User: The target is a bacterial HTH arsR-type domain-containing protein: MLAKKRRKIKKQQKTPKQMEHHLKGVANHRRIEILFIVAENDGVTLDSICEIMNGNIKTISEHTKKLVQSGLINKARKGRGVAHSLSPYGKRFLKFIKYF

The starting design is an 87-residue minibinder: SEEAVEALKEFLEEALKDDNFEAIGEFLVMIRKSPEALKMFQKIMKKLMKKLPEEQKKRLRKIFRKGLKEAREDEKEFRKVLKELIQ

Backbone model:
Amino acid sequence: MLAKKRRKIKKQQKTPKQMEHHLKGVANHRRIEILFIVAENDGVTLDSICEIMNGNIKTISEHTKKLVQSGLINKARKGRGVAHSLSPYGKRFLKFIKYF
Amino acid sequence: SEEAVEALKEFLEEALKDDNFEAIGEFLVMIRKSPEALKMFQKIMKKLMKKLPEEQKKRLRKIFRKGLKEAREDEKEFRKVLKELIQ
């Protein structure tokens, strides 16, 4: 799957290493990584996404904004933070990636 | 794989049903460096466009032209697919 807790995909047969190779074959894999993190961590904040990816907050914020703008990720205010979740479009996109 | 083709078809059909052209544009951005994904997208999109109202075709072509304008010169398959879909 991704970082340390890479898999958890019920029906798909890809191992974490196979998924990493697959993501390298699809362009803009940083945005795809964010989609997987949100799928596995419903309600995740931007700070947590950055921590999981061990990445630059400015760059990850820009990718996340594009995913929200396109409707693949929904965001909602939860207390002081902003929670991210997959939209139906984001779920369908990840289904495509998992089988591609 | 057949599962990937069906998943992509379902994604595109739902986006078109909802007039969500932004989702289609973001999908293109995410696959733009994969010739295999681009060819699959092109094949499915050509079939879908044949049955679309002219207004939706015009909006799709606008998305494709925007992608072509922003494409780098070395993104040859991306540019080729968009050019063919615009026509």
């Amino acid at each position: 799957m991704l970082a340390k807790k890479r898999r958890k995909i019920k029906k798909q047969q890809k191992t974490p290493k196979q998924m990493e190779h697959h993501l390298k074959g699809v362009a803009n894999h940083r945005r795809i990584e964010i989609l997987f993190i949100v799928a596995e961590n419903d309600g995740v904040t931007l700070d947590s996404i950055c921590e999981i990816m061990n990445g630059n907050i400015k760059t990850i914020s820009e990718h996340t904004k594009k995913l929200v703008q396109s409707g693949l990720i929904n965001k909602a205010r939860k207390g002081r933070g902003v929670a991210h979740s997959l939209s139906p479009y984001g779920k369908r996109f990840l289904k495509f990636i998992k089988y591609f | 794989s057949e599962e990937a083709v069906e998943a992509l078809k379902e994604f595109l059909e739902e986006a078109l049903k909802d007039d969500n052209f932004e989702a289609i544009g973001e999908f293109l951005v995410m696959i733009r460096k994969s010739p295999e994904a681009l060819k699959m997208f092109q094949k499915i999109m050509k079939k879908l466009m044949k049955k679309l109202p002219e207004e939706q075709k015009k909006r799709l072509r606008k998305i494709f032209r925007k992608g072509l304008k922003e494409a780098r010169e070395d993104e040859k398959e991306f540019r080729k697919v968009l050019k063919e879909l615009i026509q």

How does it sit?

Model: Every structure here, and every gain, loss or tie, is a computational estimate, not a measurement. The binder's first helix lies along target Y89, R92, K95, F96 and Y99. Its second reaches target R31, S70 and F93, and its third covers target F100.

User: Swaps are in the binder, each made on the running best. What about F11→Y/N20→F? F11 rests on target L72, Y89 and R92, and N20 on Y89.

Model: The mutant ranks worse, with no reliable pose. The added hydroxyl or the bulkier residue 20 may fit poorly near target Y89.

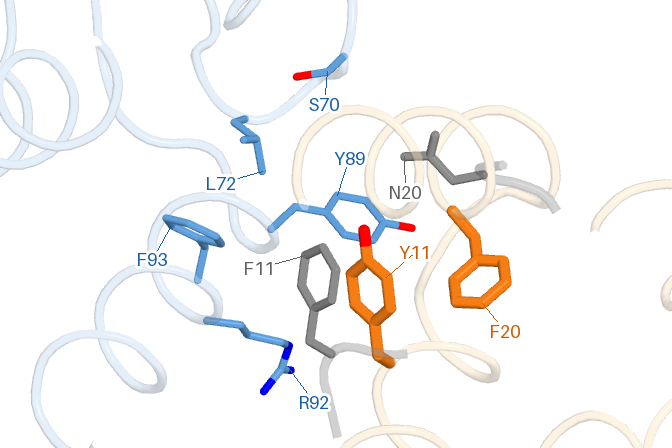
F11→Y/N20→F overlaid on the earlier pose near target L72 and Y89, with old side chains gray, new ones orange and target residues blue. These views use one predicted model apiece and draw its polar contacts as dashes; the discussion ignores those that don't recur across predictions.

User: And K33→M, at a loop lysine touching target A27?

Model: It is predicted to be neutral and isn't kept. M33 finds no lasting partner, suggesting the lysine's contact matters little.

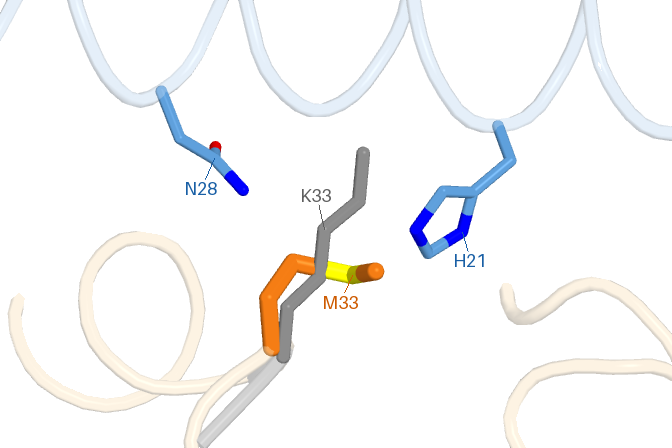
K33→M near target H21 and N28, with the old binder overlaid on the new pose.

User: E10→I/F27→Y? E10 forms a salt bridge with target K95, and F27 lies against target F93 and F96.

Model: This is computed to be unfavorable, and the pose is uncertain. Losing the charge pair or burying a hydroxyl among aromatic rings could each be responsible.

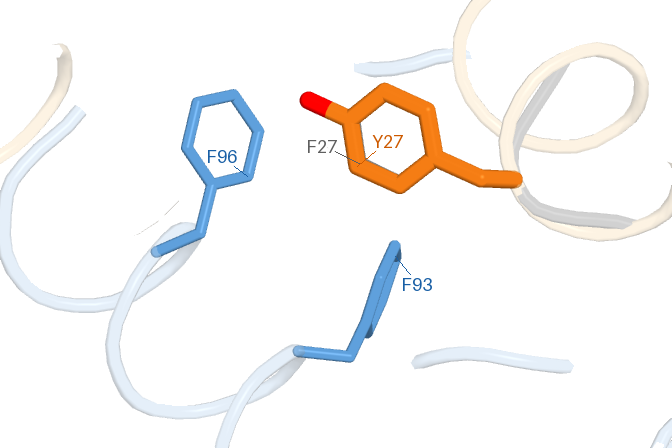
F27→Y overlaid on the earlier pose beside target F93 and F96.

User: A23 just grazes target S70. What does A23→E do?

Model: It ranks worse, with no dependable placement. Perhaps there is too little room for a larger, charged side chain.

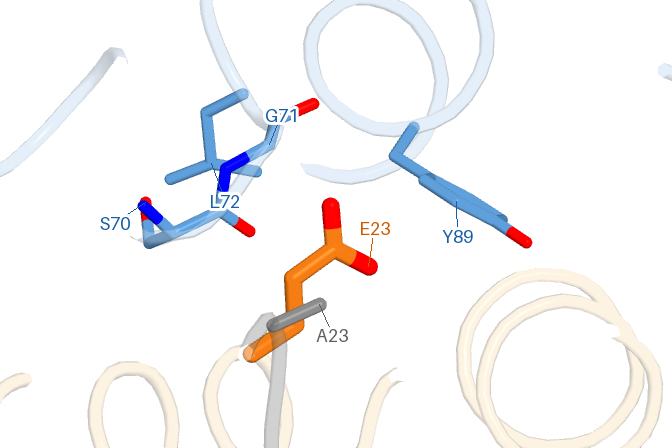
A23→E near target S70, G71, L72 and Y89.

User: How about F27→M/V29→E? F27 meets target F93 and F96, while V29 brushes target N28 and R31.

Model: The pair is predicted to stabilize the complex and becomes the running best. M27 keeps both aromatic partners, E29 skims target A27, and binder A15 and E26 gain contact with target Y89 and L72, respectively. Flexible methionine may settle more easily against the rings, though neither swap is tested alone.

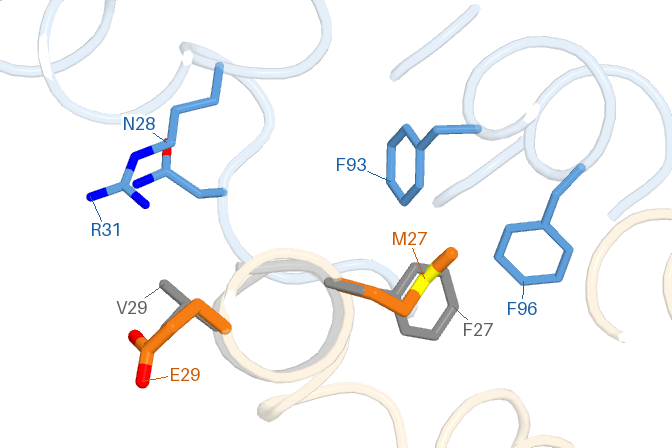
F27→M/V29→E with target N28, R31, F93 and F96.

User: M30→L/E75→S? M30 touches target R31, L35 and F93 and has a backbone hydrogen bond with target A27. E75 has no regular partner.

Model: This mutant ranks better and is carried forward. L30 retains only target F93, S75 stays off the target, and binder E14 loses its salt bridge to target R92. The thinner contacts don't explain the gain, which could come from either swap.

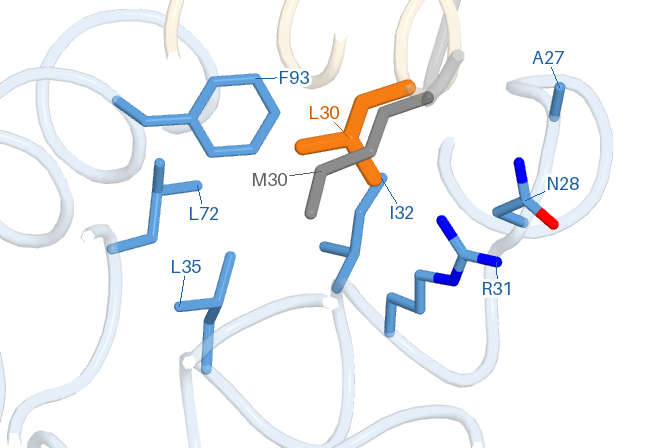
M30→L among target A27, R31, L35 and F93.

User: What of D18→W/N20→Y? D18 hydrogen-bonds to target Y89, and N20 leans on that same tyrosine.

Model: It is predicted to be strongly deleterious, with no trustworthy pose. Two large rings may crowd a spot that suits small polar residues.

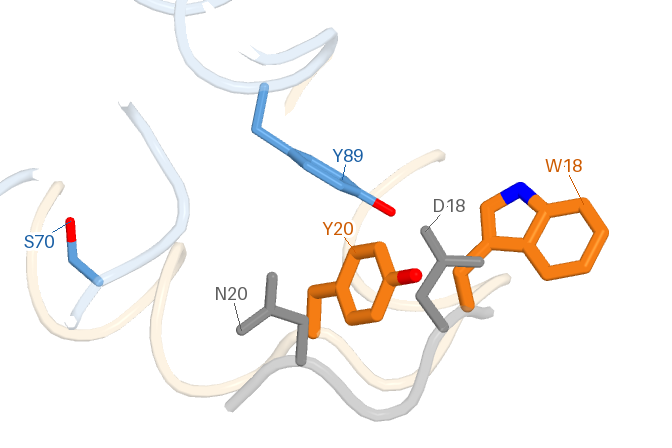
D18→W/N20→Y near target S70 and Y89.

User: And D18→L/L30→V, changing that hydrogen-bonding aspartate and the leucine on target F93?

Model: The result ranks far worse. L18 touches target Y89 without the hydrogen bond, and binder E14 loses its own bond to Y89. V30 reaches target A27, I32, F93 and I97. Weaker anchoring at Y89 may be the cost, or valine's poor fit in a helix.

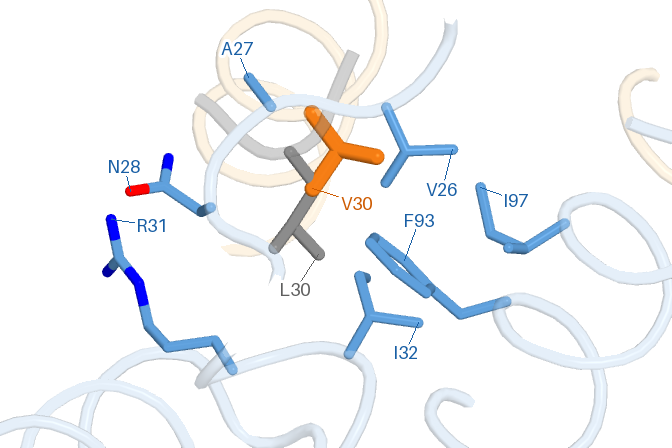
L30→V near target A27, I32, F93 and I97.

User: E14→L? The glutamate lies against target Y89 and R92, with a backbone hydrogen bond to Y89.

Model: This swap is computed to be favorable and joins the running best. L14 keeps both neighbors and adds target P88. Proline and tyrosine rings offer a nonpolar surface, which probably suits leucine better than a charged group.

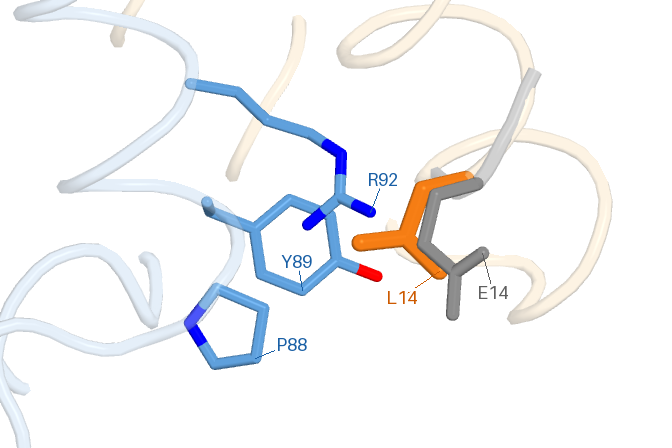
E14→L beside target P88, Y89 and R92.

User: E10→R/A15→S? E10 now only brushes target R92 and K95, and A15 grazes target Y89.

Model: The mutant is predicted to destabilize the complex greatly. R10 just reaches target R92, and S15 remains marginal at Y89. Arginine may be repelled by the target's positive charges, although serine could also weaken the helix.

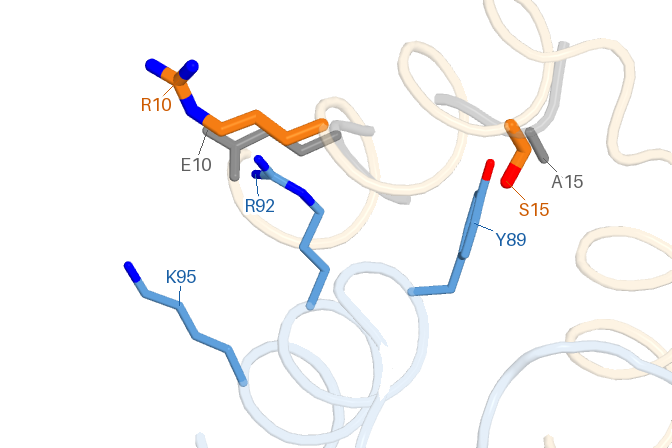
E10→R/A15→S near target Y89, R92 and K95.

User: What happens with L30→Y, at the leucine resting on target F93?

Model: It ranks much worse. Y30 touches target N28, I32, F93 and I97, but binder S1, A4 and K33 lose contacts. The large ring seems to push the binder out of position.

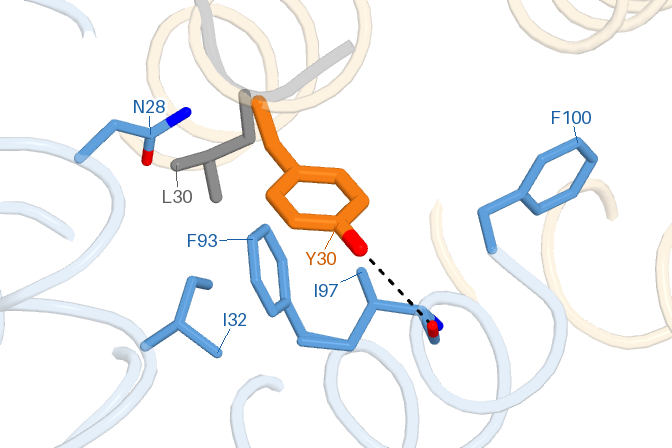
L30→Y near target N28, I32, F93 and I97, with the old binder overlaid on the new pose.

User: F11→G/D18→W? F11 sits among target L72, Y89, R92 and F93, and D18 bonds to Y89.

Model: That is computed to be highly unfavorable. Both new residues hardly reach the target, and binder L14 loses target R92. Glycine probably leaves a cavity, while tryptophan gives up the hydrogen bond.

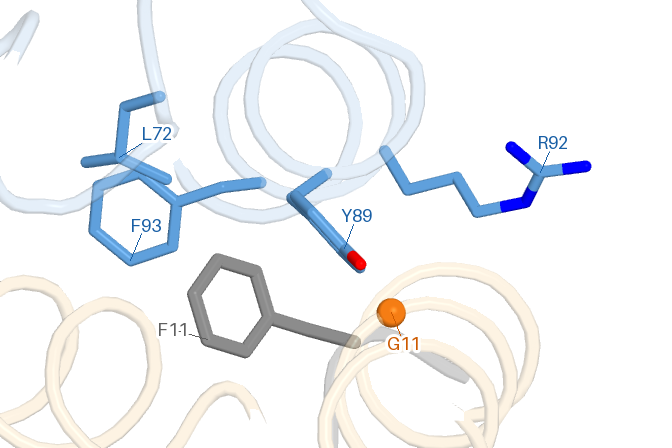
F11→G with target L72, Y89, R92 and F93.

User: A7→Y/L30→I? A7 contacts target K95 and F96, and L30 contacts target F93.

Model: These rank worse. Y7 adds target Y99, while I30 adds target I32 and a backbone bond with target A27. Like valine, isoleucine branches beside the backbone and may suit this helix poorly, but the tyrosine could share the blame.

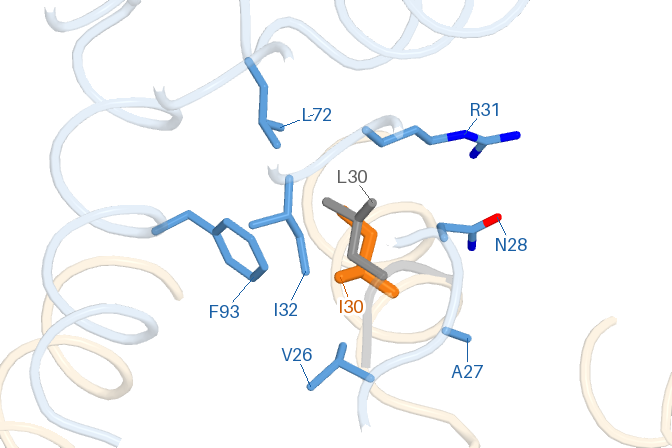
L30→I near target A27, I32 and F93.

User: And M27→I, where methionine touches target F93?

Model: It is predicted to be deleterious. I27 still meets target F93, so the contacts say little. A stiffer, branched chain may adapt less well to the ring.

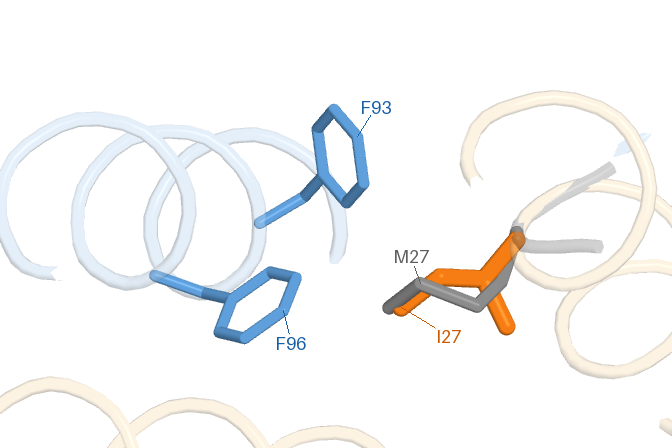
M27→I beside target F93 and F96.

User: E36 lies against target F100. How does E36→L fare?

Model: It ranks about level, so the running best stands. L36 touches the same ring, and the glutamate's carbon chain may already supply enough contact.

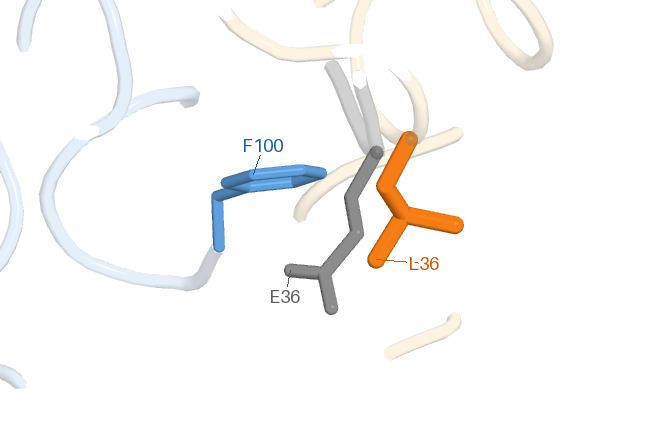
E36→L beside target F100.

User: E26→D? E26 has a salt bridge with target R31 and touches target K66, S70 and L72.

Model: The swap is predicted to destabilize the complex severely. D26 only skims target S70. The charge is unchanged, so the shorter reach is the likely problem.

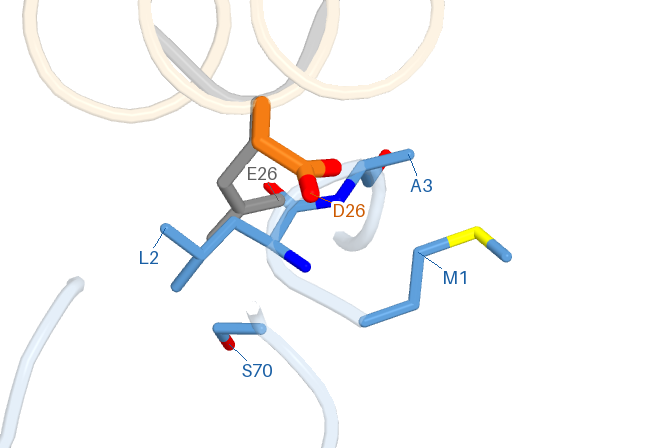
E26→D with target M1, L2, A3 and S70, the old binder overlaid on the new pose.

User: S1→Q/A15→G? S1 hydrogen-bonds to the backbone of target Y99, and A15 brushes target Y89.

Model: The predicted effect is neutral, and neither is kept. Q1 loses the bond and G15 stays marginal, suggesting that bond is dispensable.

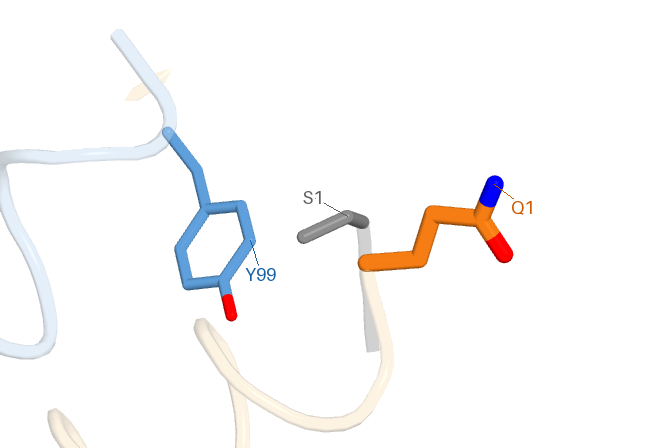
S1→Q near target Y99.

User: What about E26→M/S34→I? E26 pairs with target R31 and touches K66, S70 and L72. S34 touches target V26 and has a backbone bond with target G25.

Model: The mutant is predicted to be beneficial and becomes the running best. M26 gives up the salt bridge but covers target K66, L67, S70 and L72, while I34 moves onto target F100. Binder S1 and A4 lose contacts. Either new hydrophobic contact could account for the gain. Taken with the aspartate result, this suggests length matters more than charge at 26.

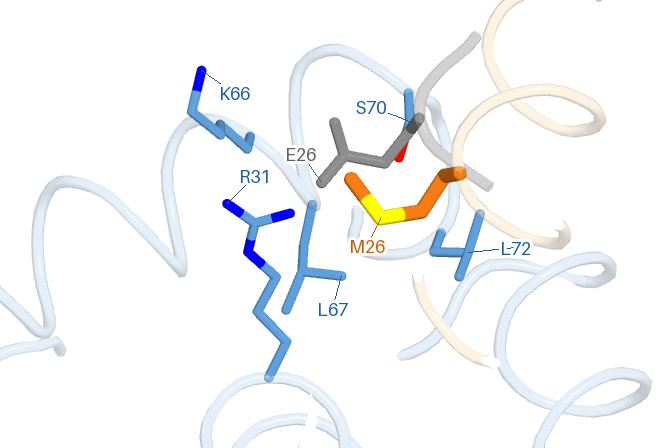
E26→M among target R31, K66, L67, S70 and L72.

User: F11→Q/E70→D? F11 contacts target L72, Y89, R92 and F93, and binder E70 has a backbone hydrogen bond with target K24.

Model: This ranks far worse. Q11 bonds to the backbone of target Y89 and keeps R92 and F93, but loses L72. D70 no longer holds the target. A polar amide probably replaces the ring poorly, though the swaps aren't separated.

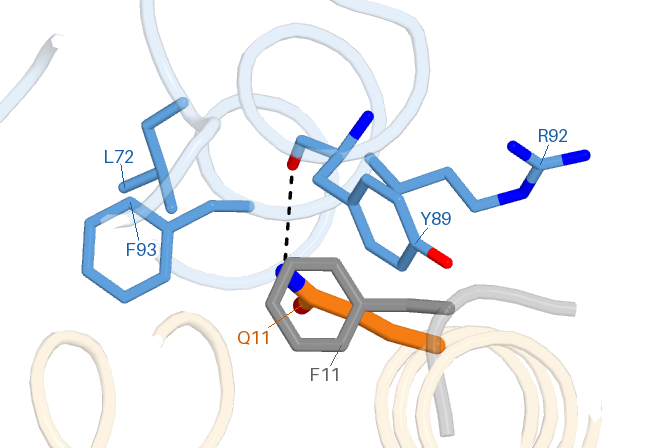
F11→Q with target L72, Y89, R92 and F93.

User: Which design is best overall?

Model: The one carrying E14→L/E26→M/F27→M/V29→E/M30→L/S34→I/E75→S. It ranks far better than the start and has a confidently predicted interface.

Its sequence is: SEEAVEALKEFLELALKDDNFEAIGMMLELIRKIPEALKMFQKIMKKLMKKLPEEQKKRLRKIFRKGLKEAREDSKEFRKVLKELIQ

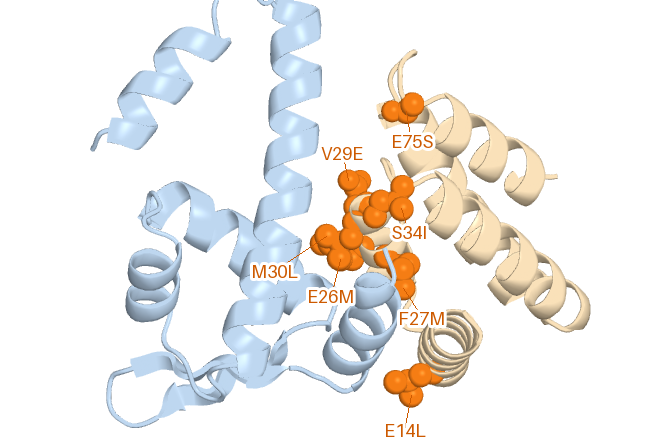
The final complex, with the target pale blue, the binder pale orange and side chains that differ from the start as orange spheres.

User: So what does this target want from a binder?

Model: The predictions favor hydrophobic cover for its aromatic residues. Around target Y89, that means binder F11 and L14, with small polar D18 and N20 alongside. At target F93 and F96, they favor flexible methionine at binder position 27, with leucine at 30 against F93. Position 26 seems to need a long side chain that reaches target K66 and L72. Binder I34, A37 and M40 cover target F100, and acidic E10 complements target R92.

They disfavor shortening binder residue 26, glutamate at 23, isoleucine at 27 and tyrosine at 30. With less certainty, since these swaps come in pairs, they also argue against replacing F11, large rings at 18 or 20, positive charge at 10, and valine or isoleucine at 30. Extra contacts alone don't ensure a better rank.